Biochemist: How can a binder cover exposed hydrocarbon while satisfying the charges and backbone groups around it? That is the problem at this site on a pyridoxamine 5'-phosphate oxidase family protein from Actinomycetota, where a helix bearing leucines and glutamates lies beside loops and strands.

The target sequence is: MVTRQLDERECWSALRHASVGRVAIVVDGKPEIFPVNHVVDAATVVFRTAAGTKLRAAAERQPAAFEVDGWEEHEAYSVVVHGRLSQITHPEQLIETLGLSLAPWESSPKGSFVRLEPDRISGRRFVRVGPGHWAPDPFDKW

The starting 73-residue minibinder is: PSKLMRYLYEERDKFKKIIEKNYADSSEDEILGSFLFVFYNIAKVMGTPEEDVEEDAEEFKKLVKDIIKELRQ

Folding the sequences together gives this model.
Amino acid sequence: MVTRQLDERECWSALRHASVGRVAIVVDGKPEIFPVNHVVDAATVVFRTAAGTKLRAAAERQPAAFEVDGWEEHEAYSVVVHGRLSQITHPEQLIETLGLSLAPWESSPKGSFVRLEPDRISGRRFVRVGPGHWAPDPFDKW
Amino acid sequence: PSKLMRYLYEERDKFKKIIEKNYADSSEDEILGSFLFVFYNIAKVMGTPEEDVEEDAEEFKKLVKDIIKELRQ
């Protein structure tokens, strides 16, 4: 049974290969989790959001977490980024986001780009031991 | 043209390069969706009145469609 911590480079590589993740924020004192399509831009995570709550959290530079995970035949991984949200508000930078391979937000043309500026990134890799089973490291203190 | 559309017209060559490089295999609807999303964000940050923005959106769609036709001739 093998699991291991990912180093920072591996974490960013996993983030770049995953196209769907989950952002966690606090809304009116409650934790909320939203699936989003994202892209890695340098050492930040960029995603589109519908108008409303996630935009307000970005305007307030709220603390947030972003998580991706993936599954292959014999291994899985999970990466979590902690940081703060911000809006992309300069017209030149907004135009440049068209060159990022962000999946289109369906037919909703109104919303915003949000950037997660990371404070910390960590990840783990797991080896599959059988159908539907994943084994943590038996010596992992968590 | 409005202040917003003057700015966007000046960026025409950049839009053309982006479509050519990043949207070569995209449908017109996919291109318009992505470009309109950015349009509305720019309109918001430039303070375009909401009652004027939809007229500019139609003009911007024409600009993007013209670029697509140019690239796909």

Structural biologist: Every structure and effect here is predicted; nothing is measured. The binder's first two helices meet the target's Pro91, Leu94, Ile95 and Leu98, and the second also reaches the target loop around Pro109. Each variant is compared with the baseline, the best design so far.

Biochemist: Which way does predicted binding move with tryptophan in place of the binder's Ile18, leucine in place of Phe35, valine in place of Asn41 and arginine in place of Val45?

Structural biologist: Sharply downward, with no reliable binding mode. In the baseline, Ile18 and Phe35 cover target Leu98, Asn41 hydrogen-bonds to the backbone of target Gly111, and Val45 touches target Pro91. Crowding and lost contacts are both plausible causes.

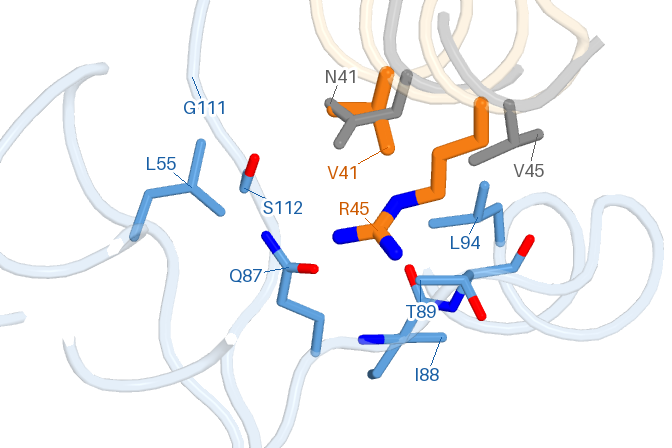
Binder Val45 to arginine and Asn41 to valine, overlaid on the baseline pose near target Thr89, Leu94 and Gly111, with old side chains gray, new ones orange and target residues blue. Each close-up shows one of several predicted models, with close polar atoms joined by dashes; some don't hold up in repeat predictions, and the text doesn't count them.

Biochemist: Do histidine in place of Asn22, tryptophan in place of Phe35, leucine in place of Val38 and leucine in place of Asn41 make a weaker predicted binder?

Structural biologist: Yes, weaker. Trp35 and Leu38 still cover target Leu98, but hydrogen bonds to the backbone of target Gly99 and Gly111 vanish, as does binder Glu54's salt bridge with target Lys110. The added hydrocarbon apparently fails to repay those losses.

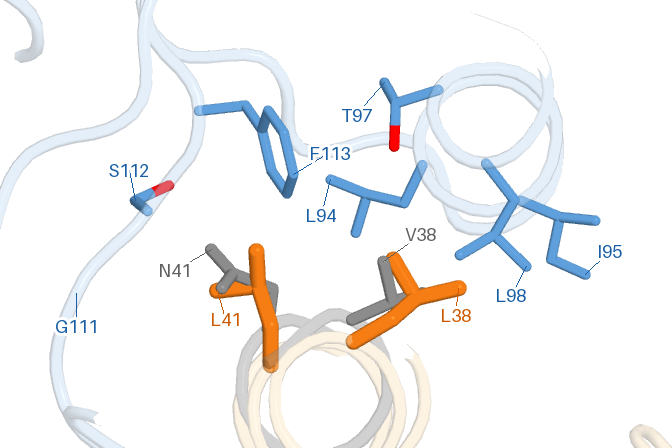
Leucines at binder positions 38 and 41, with target Leu94, Leu98 and Phe113.

Biochemist: What would you expect from serine in place of Val45?

Structural biologist: Probably stronger binding, and this becomes the baseline. Valine only rests against target Thr89, Pro91 and Leu94. Serine keeps the Pro91 contact and hydrogen-bonds to the Thr89 backbone, suggesting that a small hydroxyl suits this edge of the hydrophobic patch.

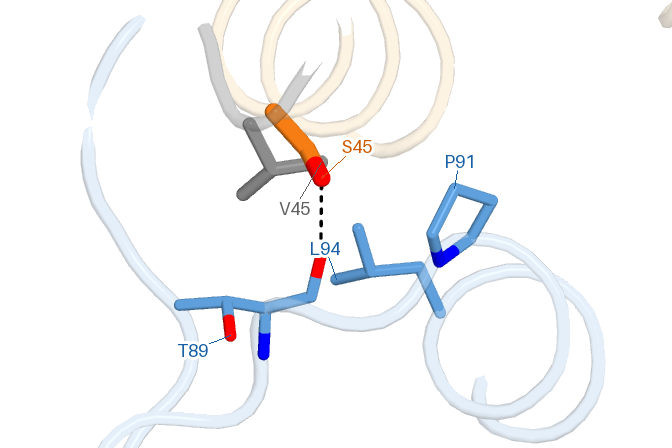
Binder Val45 to serine, with target Thr89, Pro91 and Leu94.

Biochemist: What happens to predicted affinity with aspartate in place of Glu11, lysine in place of Leu36, tryptophan in place of Phe37 and asparagine in place of Val38?

Structural biologist: It falls steeply, and the binder's placement becomes uncertain. Val38 normally sits against target Leu94, Leu98 and Phe113, where an amide would probably lack hydrogen-bond partners. The other mutations may contribute too.

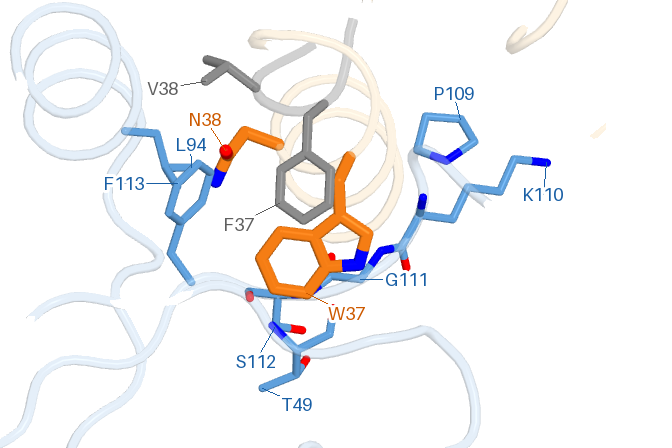
Binder Phe37 to tryptophan and Val38 to asparagine, overlaid on the baseline pose near target Leu94, Pro109 and Phe113.

Biochemist: If alanine in place of Ser34 is the only difference, does predicted binding stay the same?

Structural biologist: Yes, roughly, so the baseline stands. Serine merely grazes target Arg48, Leu98 and Pro104, and alanine grazes only Leu98. The hydroxyl seems to add little.

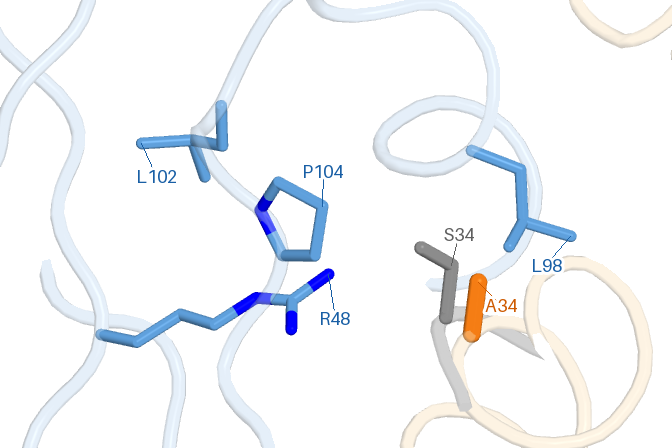
Binder Ser34 to alanine, with target Arg48, Leu98 and Pro104.

Biochemist: In which direction does phenylalanine in place of Tyr23 shift predicted binding?

Structural biologist: Neither, to speak of, and tyrosine stays. This binder loop residue loses its hydrogen bond to the backbone of target Leu98, while the ring still lies against that leucine. An exposed hydrogen bond may be worth little when water can replace it.

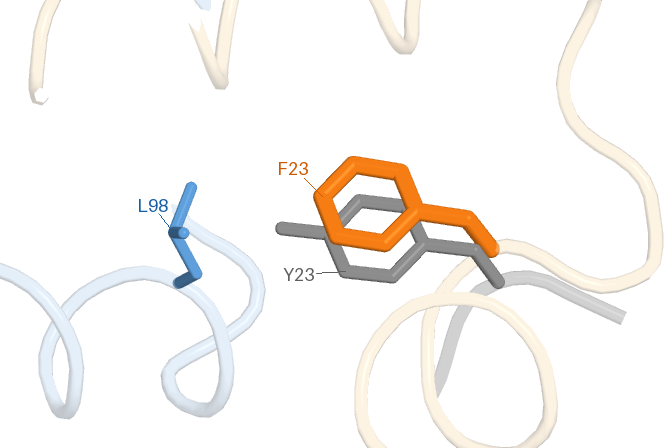
Binder Tyr23 to phenylalanine, with target Leu98.

Biochemist: Is the binder predicted to be weaker with tryptophan in place of Ile42?

Structural biologist: Yes, much weaker. Isoleucine fits against target Pro91, Leu94 and Ile95. Tryptophan loses Leu94, and binder Tyr7 loses both Pro91 and Ile95. The indole is probably too large, disturbing its neighbors as well as its own fit.

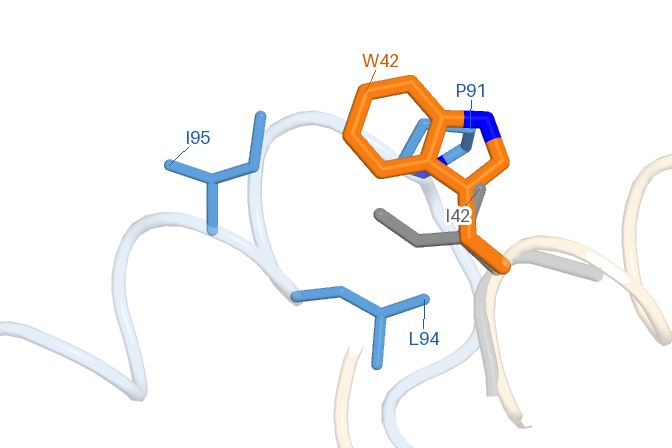
Binder Ile42 to tryptophan, with target Pro91, Leu94 and Ile95.

Biochemist: What do you expect from alanine in place of Phe37, threonine in place of Val38, methionine in place of Tyr40 and asparagine in place of Ile42?

Structural biologist: Probably far weaker binding, with no dependable pose. The rings that meet target Pro109 are gone, and both replacements over target Leu94 are polar. The second helix likely loses too much nonpolar surface.

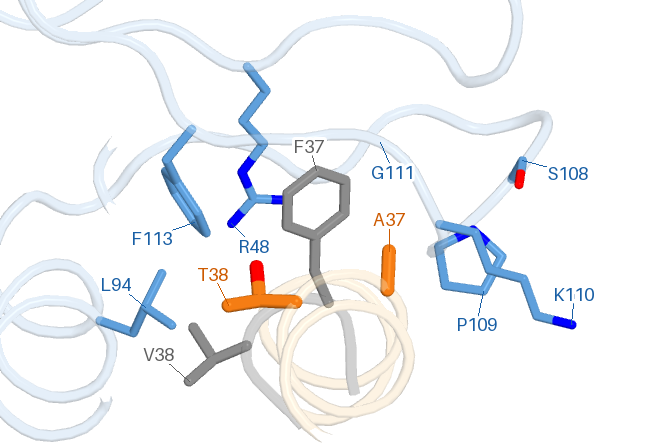
Binder Phe37 to alanine and Val38 to threonine, overlaid on the baseline pose near target Arg48, Leu94 and Phe113.

Biochemist: What do phenylalanine in place of Tyr7, leucine in place of Phe37, methionine in place of Asn41 and arginine in place of Lys44 do to predicted affinity?

Structural biologist: They leave it about the same, and none is kept. Phe7 still covers target Pro91 and Ile95. Leu37 reaches less of the target, and Met41 gives up the hydrogen bond to target Gly111. However, Arg44 bonds to the backbone of target Pro109 and Gly111, whereas Lys44 sits near the like-charged target Arg56. Gains and losses may cancel.

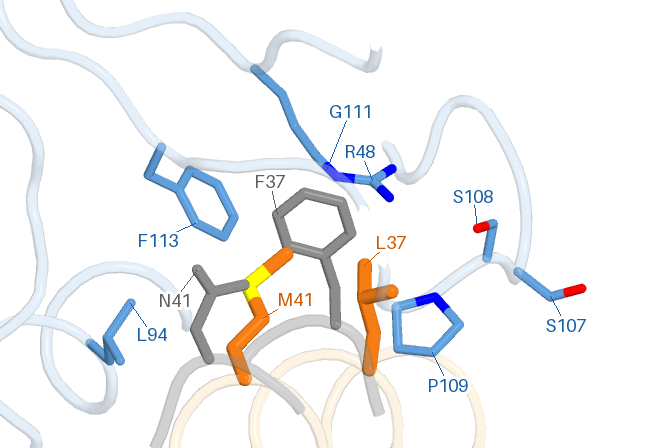
Binder Phe37 to leucine and Asn41 to methionine, with target Arg48, Pro109 and Gly111.

Biochemist: With lysine in place of Glu11, glutamine in place of Phe37, glutamate in place of Lys62 and serine in place of Asp66, does predicted binding stay the same?

Structural biologist: No, it increases, and all four enter the baseline. Lys11 keeps the contact with target Ile95 and adds a salt bridge to target Glu92. Binder Lys14 now pairs with target Glu92 and Glu96, and binder Tyr7 hydrogen-bonds to Glu92. Gln37 covers less than phenylalanine but hydrogen-bonds to target Arg48. Binder positions 62 and 66 make no lasting target contact. Better polar matching is a likely explanation, though no single mutation can take the credit.

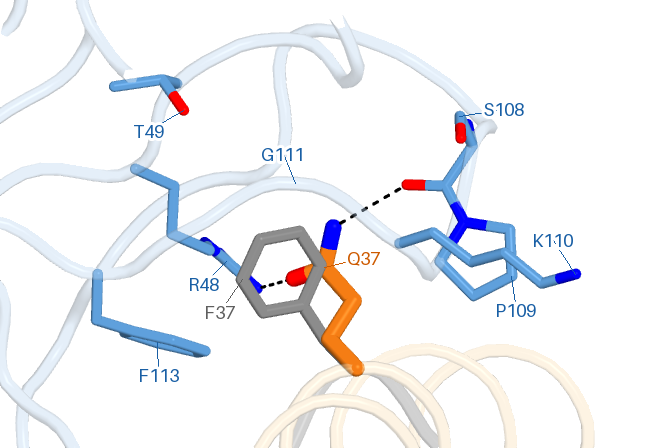
Binder Phe37 to glutamine, with target Arg48, Pro109 and Phe113.

Biochemist: Which way does predicted binding go with threonine in place of Tyr7, glutamine in place of Tyr23, glutamine in place of Ser34 and tyrosine in place of Phe35?

Structural biologist: Far downward, without a trustworthy pose. This strips the rings that cover target Pro91, Ile95 and Leu98 from positions 7 and 23, and adds polar groups near Leu98. The hydrophobic patch may be left poorly covered.

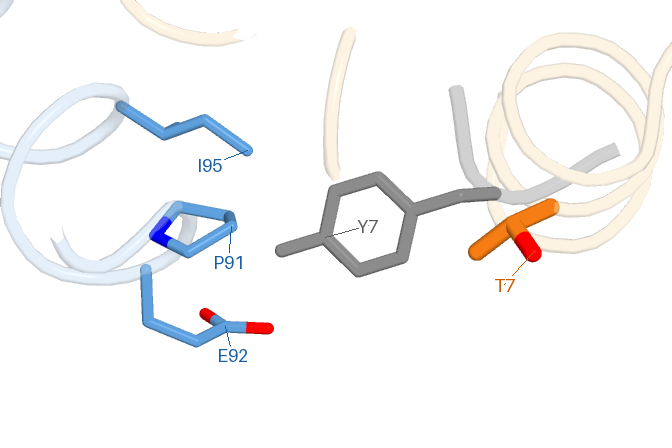
Binder Tyr7 to threonine, overlaid on the baseline pose near target Pro91, Glu92 and Ile95.

Biochemist: Do tyrosine in place of Lys11, proline in place of Phe15, valine in place of Ile18 and serine in place of Ile42 weaken predicted binding?

Structural biologist: Yes, greatly, and no convincing complex emerges. Tyrosine cannot form the salt bridge to target Glu92, and the other mutations shrink side chains covering target Leu94, Ile95 or Leu98. Proline may also disrupt the first helix.

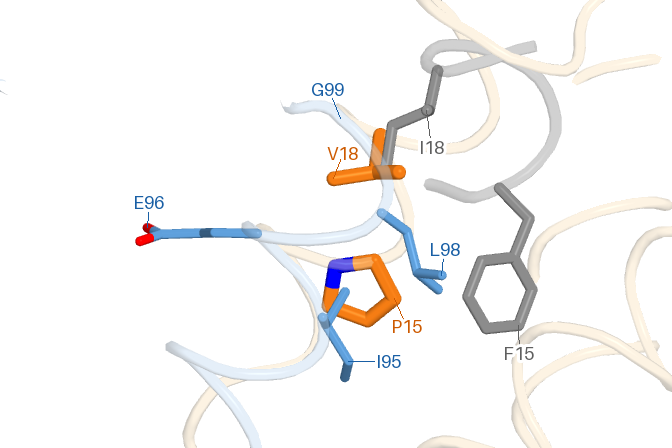
Binder Ile18 to valine and Phe15 to proline, with target Ile95 and Leu98.

Biochemist: What would you expect from leucine in place of Ile18, valine in place of Asn41, leucine in place of Ile42 and glutamine in place of Lys44?

Structural biologist: Probably weaker binding. Leu18 still touches target Leu98, but Val41 cannot hydrogen-bond to target Gly111, and Leu42 misses target Ile95. Removing the positive charge near target Arg56 apparently does not compensate.

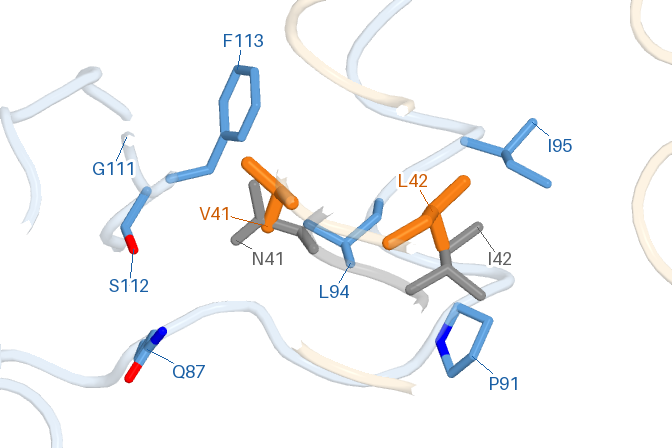
Binder Asn41 to valine and Ile42 to leucine, with target Leu94, Ile95 and Gly111.

Biochemist: How does predicted affinity respond to histidine in place of Asn22, glycine in place of Ser34, lysine in place of Asn41 and proline in place of Lys44?

Structural biologist: It drops greatly. His22 and Lys41 preserve the bonds to target Gly99 and Gly111, but Lys41 brings positive charge near target Arg56, and binder Ser45 loses its bond to target Thr89. Glycine and proline may also destabilize the second helix, a cost that contacts alone would miss.

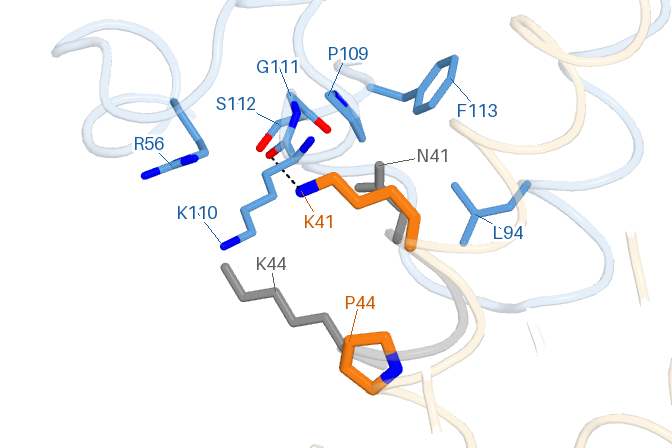
Binder Asn41 to lysine and Lys44 to proline, with target Arg56 and Gly111.

Biochemist: Is predicted binding unchanged with lysine in place of Tyr7, methionine in place of Ile18, tryptophan in place of Gln37 and glutamine in place of Tyr40?

Structural biologist: No, it decreases. Met18 reaches more of the target helix, but Lys7 has no stable contact, Trp37 loses the hydrogen bond to target Arg48, and Gln40 only brushes target Pro109. Binder Asn22 also loses its bond to target Gly99. The losses presumably outweigh the gain.

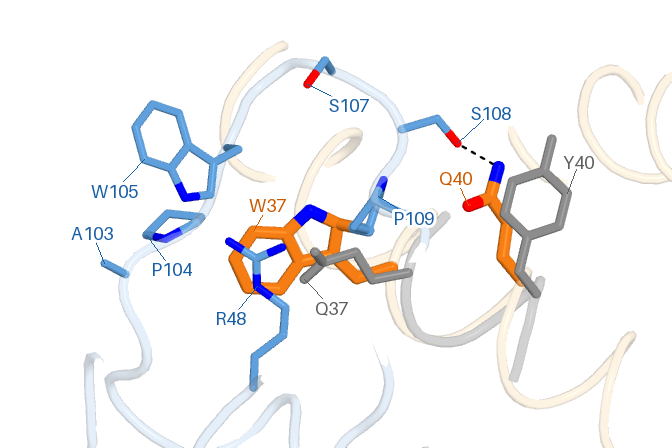
Binder Gln37 to tryptophan and Tyr40 to glutamine, with target Arg48 and Pro109.

Biochemist: Where does predicted binding go with alanine in place of Ile18, leucine in place of Phe35, alanine in place of Val38 and arginine in place of Lys44?

Structural biologist: Steeply downward, with no credible placement. The mutations at 18, 35 and 38 all shrink side chains surrounding target Leu98, probably leaving gaps. Arg44 is less suspect, since it also appears in a variant with little net change.

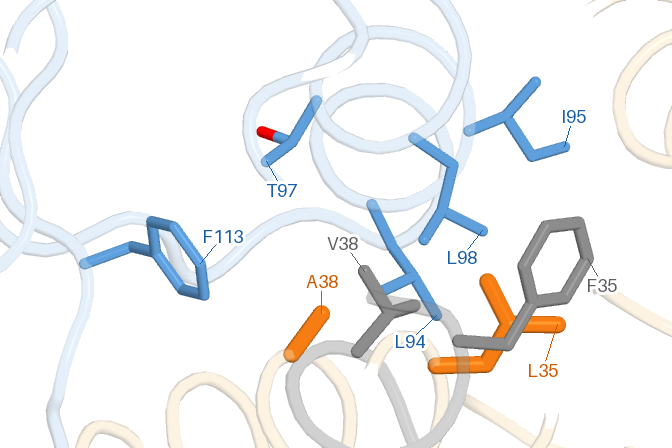
Binder Val38 to alanine and Phe35 to leucine, with target Leu94, Leu98 and Phe113.

Biochemist: Does asparagine in place of Tyr40 give a weaker predicted binder?

Structural biologist: No, binding is about unchanged, and the baseline stands. Tyrosine lies against target Pro109 and Lys110, whereas asparagine hydrogen-bonds to the Pro109 backbone. Binder Tyr7 also loses its bond to target Glu92. The target loop seems to accept either kind of contact.

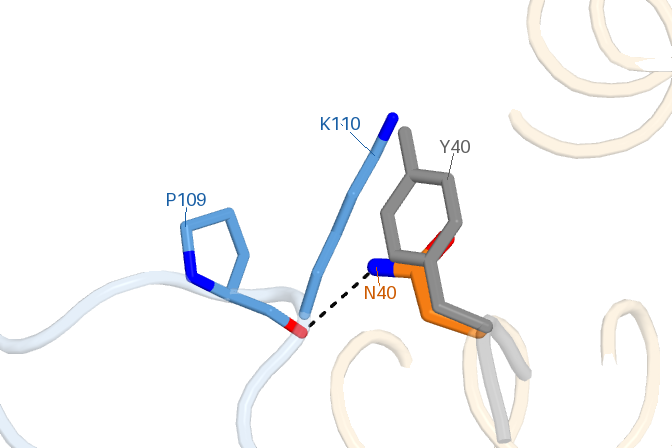
Binder Tyr40 to asparagine, with target Pro109 and Lys110.

Biochemist: What do you expect from methionine in place of Lys11, leucine in place of Phe15, glutamate in place of Leu36 and histidine in place of Lys44?

Structural biologist: Probably weaker binding. Met11 keeps target Ile95 but loses the salt bridge to target Glu92, and Leu15 no longer reaches target Leu98. Glu36 and His44 contribute little contact. Lost charge pairing and thinner packing could both matter.

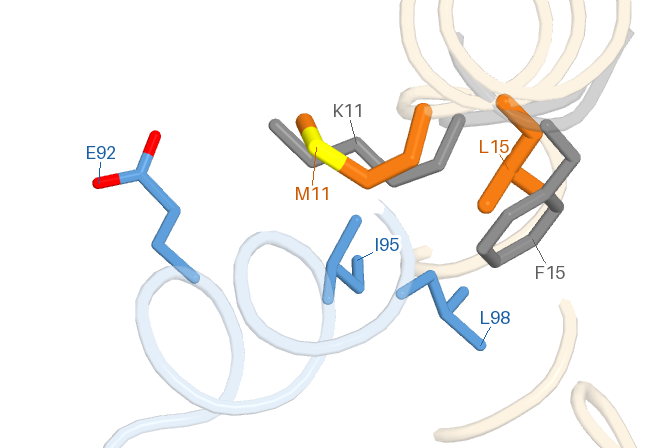
Binder Phe15 to leucine and Lys11 to methionine, with target Glu92, Ile95 and Leu98.

Biochemist: Which design is best overall?

Structural biologist: The one carrying Lys11, Gln37, Ser45, Glu62 and Ser66. Its predicted binding is far better than the starting design's, and its interface is confidently modelled.

Its sequence is: PSKLMRYLYEKRDKFKKIIEKNYADSSEDEILGSFLQVFYNIAKSMGTPEEDVEEDAEEFKELVKSIIKELRQ

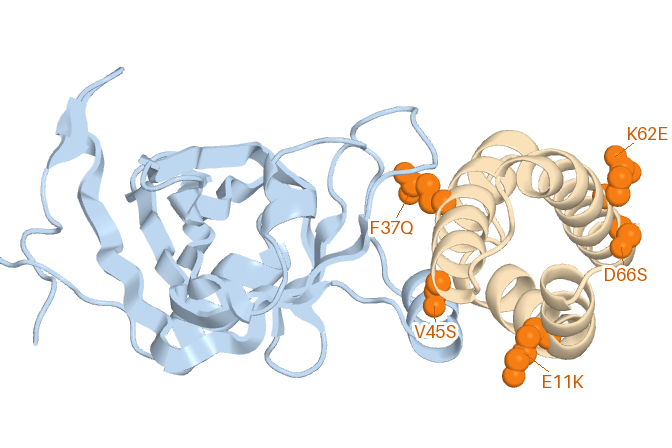
The final complex, with the target pale blue, the binder pale orange and side chains that differ from the start as orange spheres.

Biochemist: So what does this target want from a binder?

Structural biologist: The predictions favor a closely fitted hydrophobic center, with binder Tyr7, Phe15, Ile18, Phe35, Val38 and Ile42 covering target Pro91, Leu94, Ile95 and Leu98. Around it they favor matched polar groups: binder Lys11 and Lys14 toward target Glu92 and Glu96, Gln37 toward target Arg48, and Ser45 toward the backbone of target Thr89. Of these, only Ser45 has a predicted gain on its own. Binder Asn22 and Asn41 add bonds to the target backbone, and Glu54 pairs with target Lys110. Phe23, Ala34 and Asn40 are each tolerated in the binder.

The clearest thing to avoid is tryptophan at binder position 42. On the less direct evidence of combined mutations, the predictions also disfavor shrinking the central side chains, making them polar, or putting proline into the binding helices.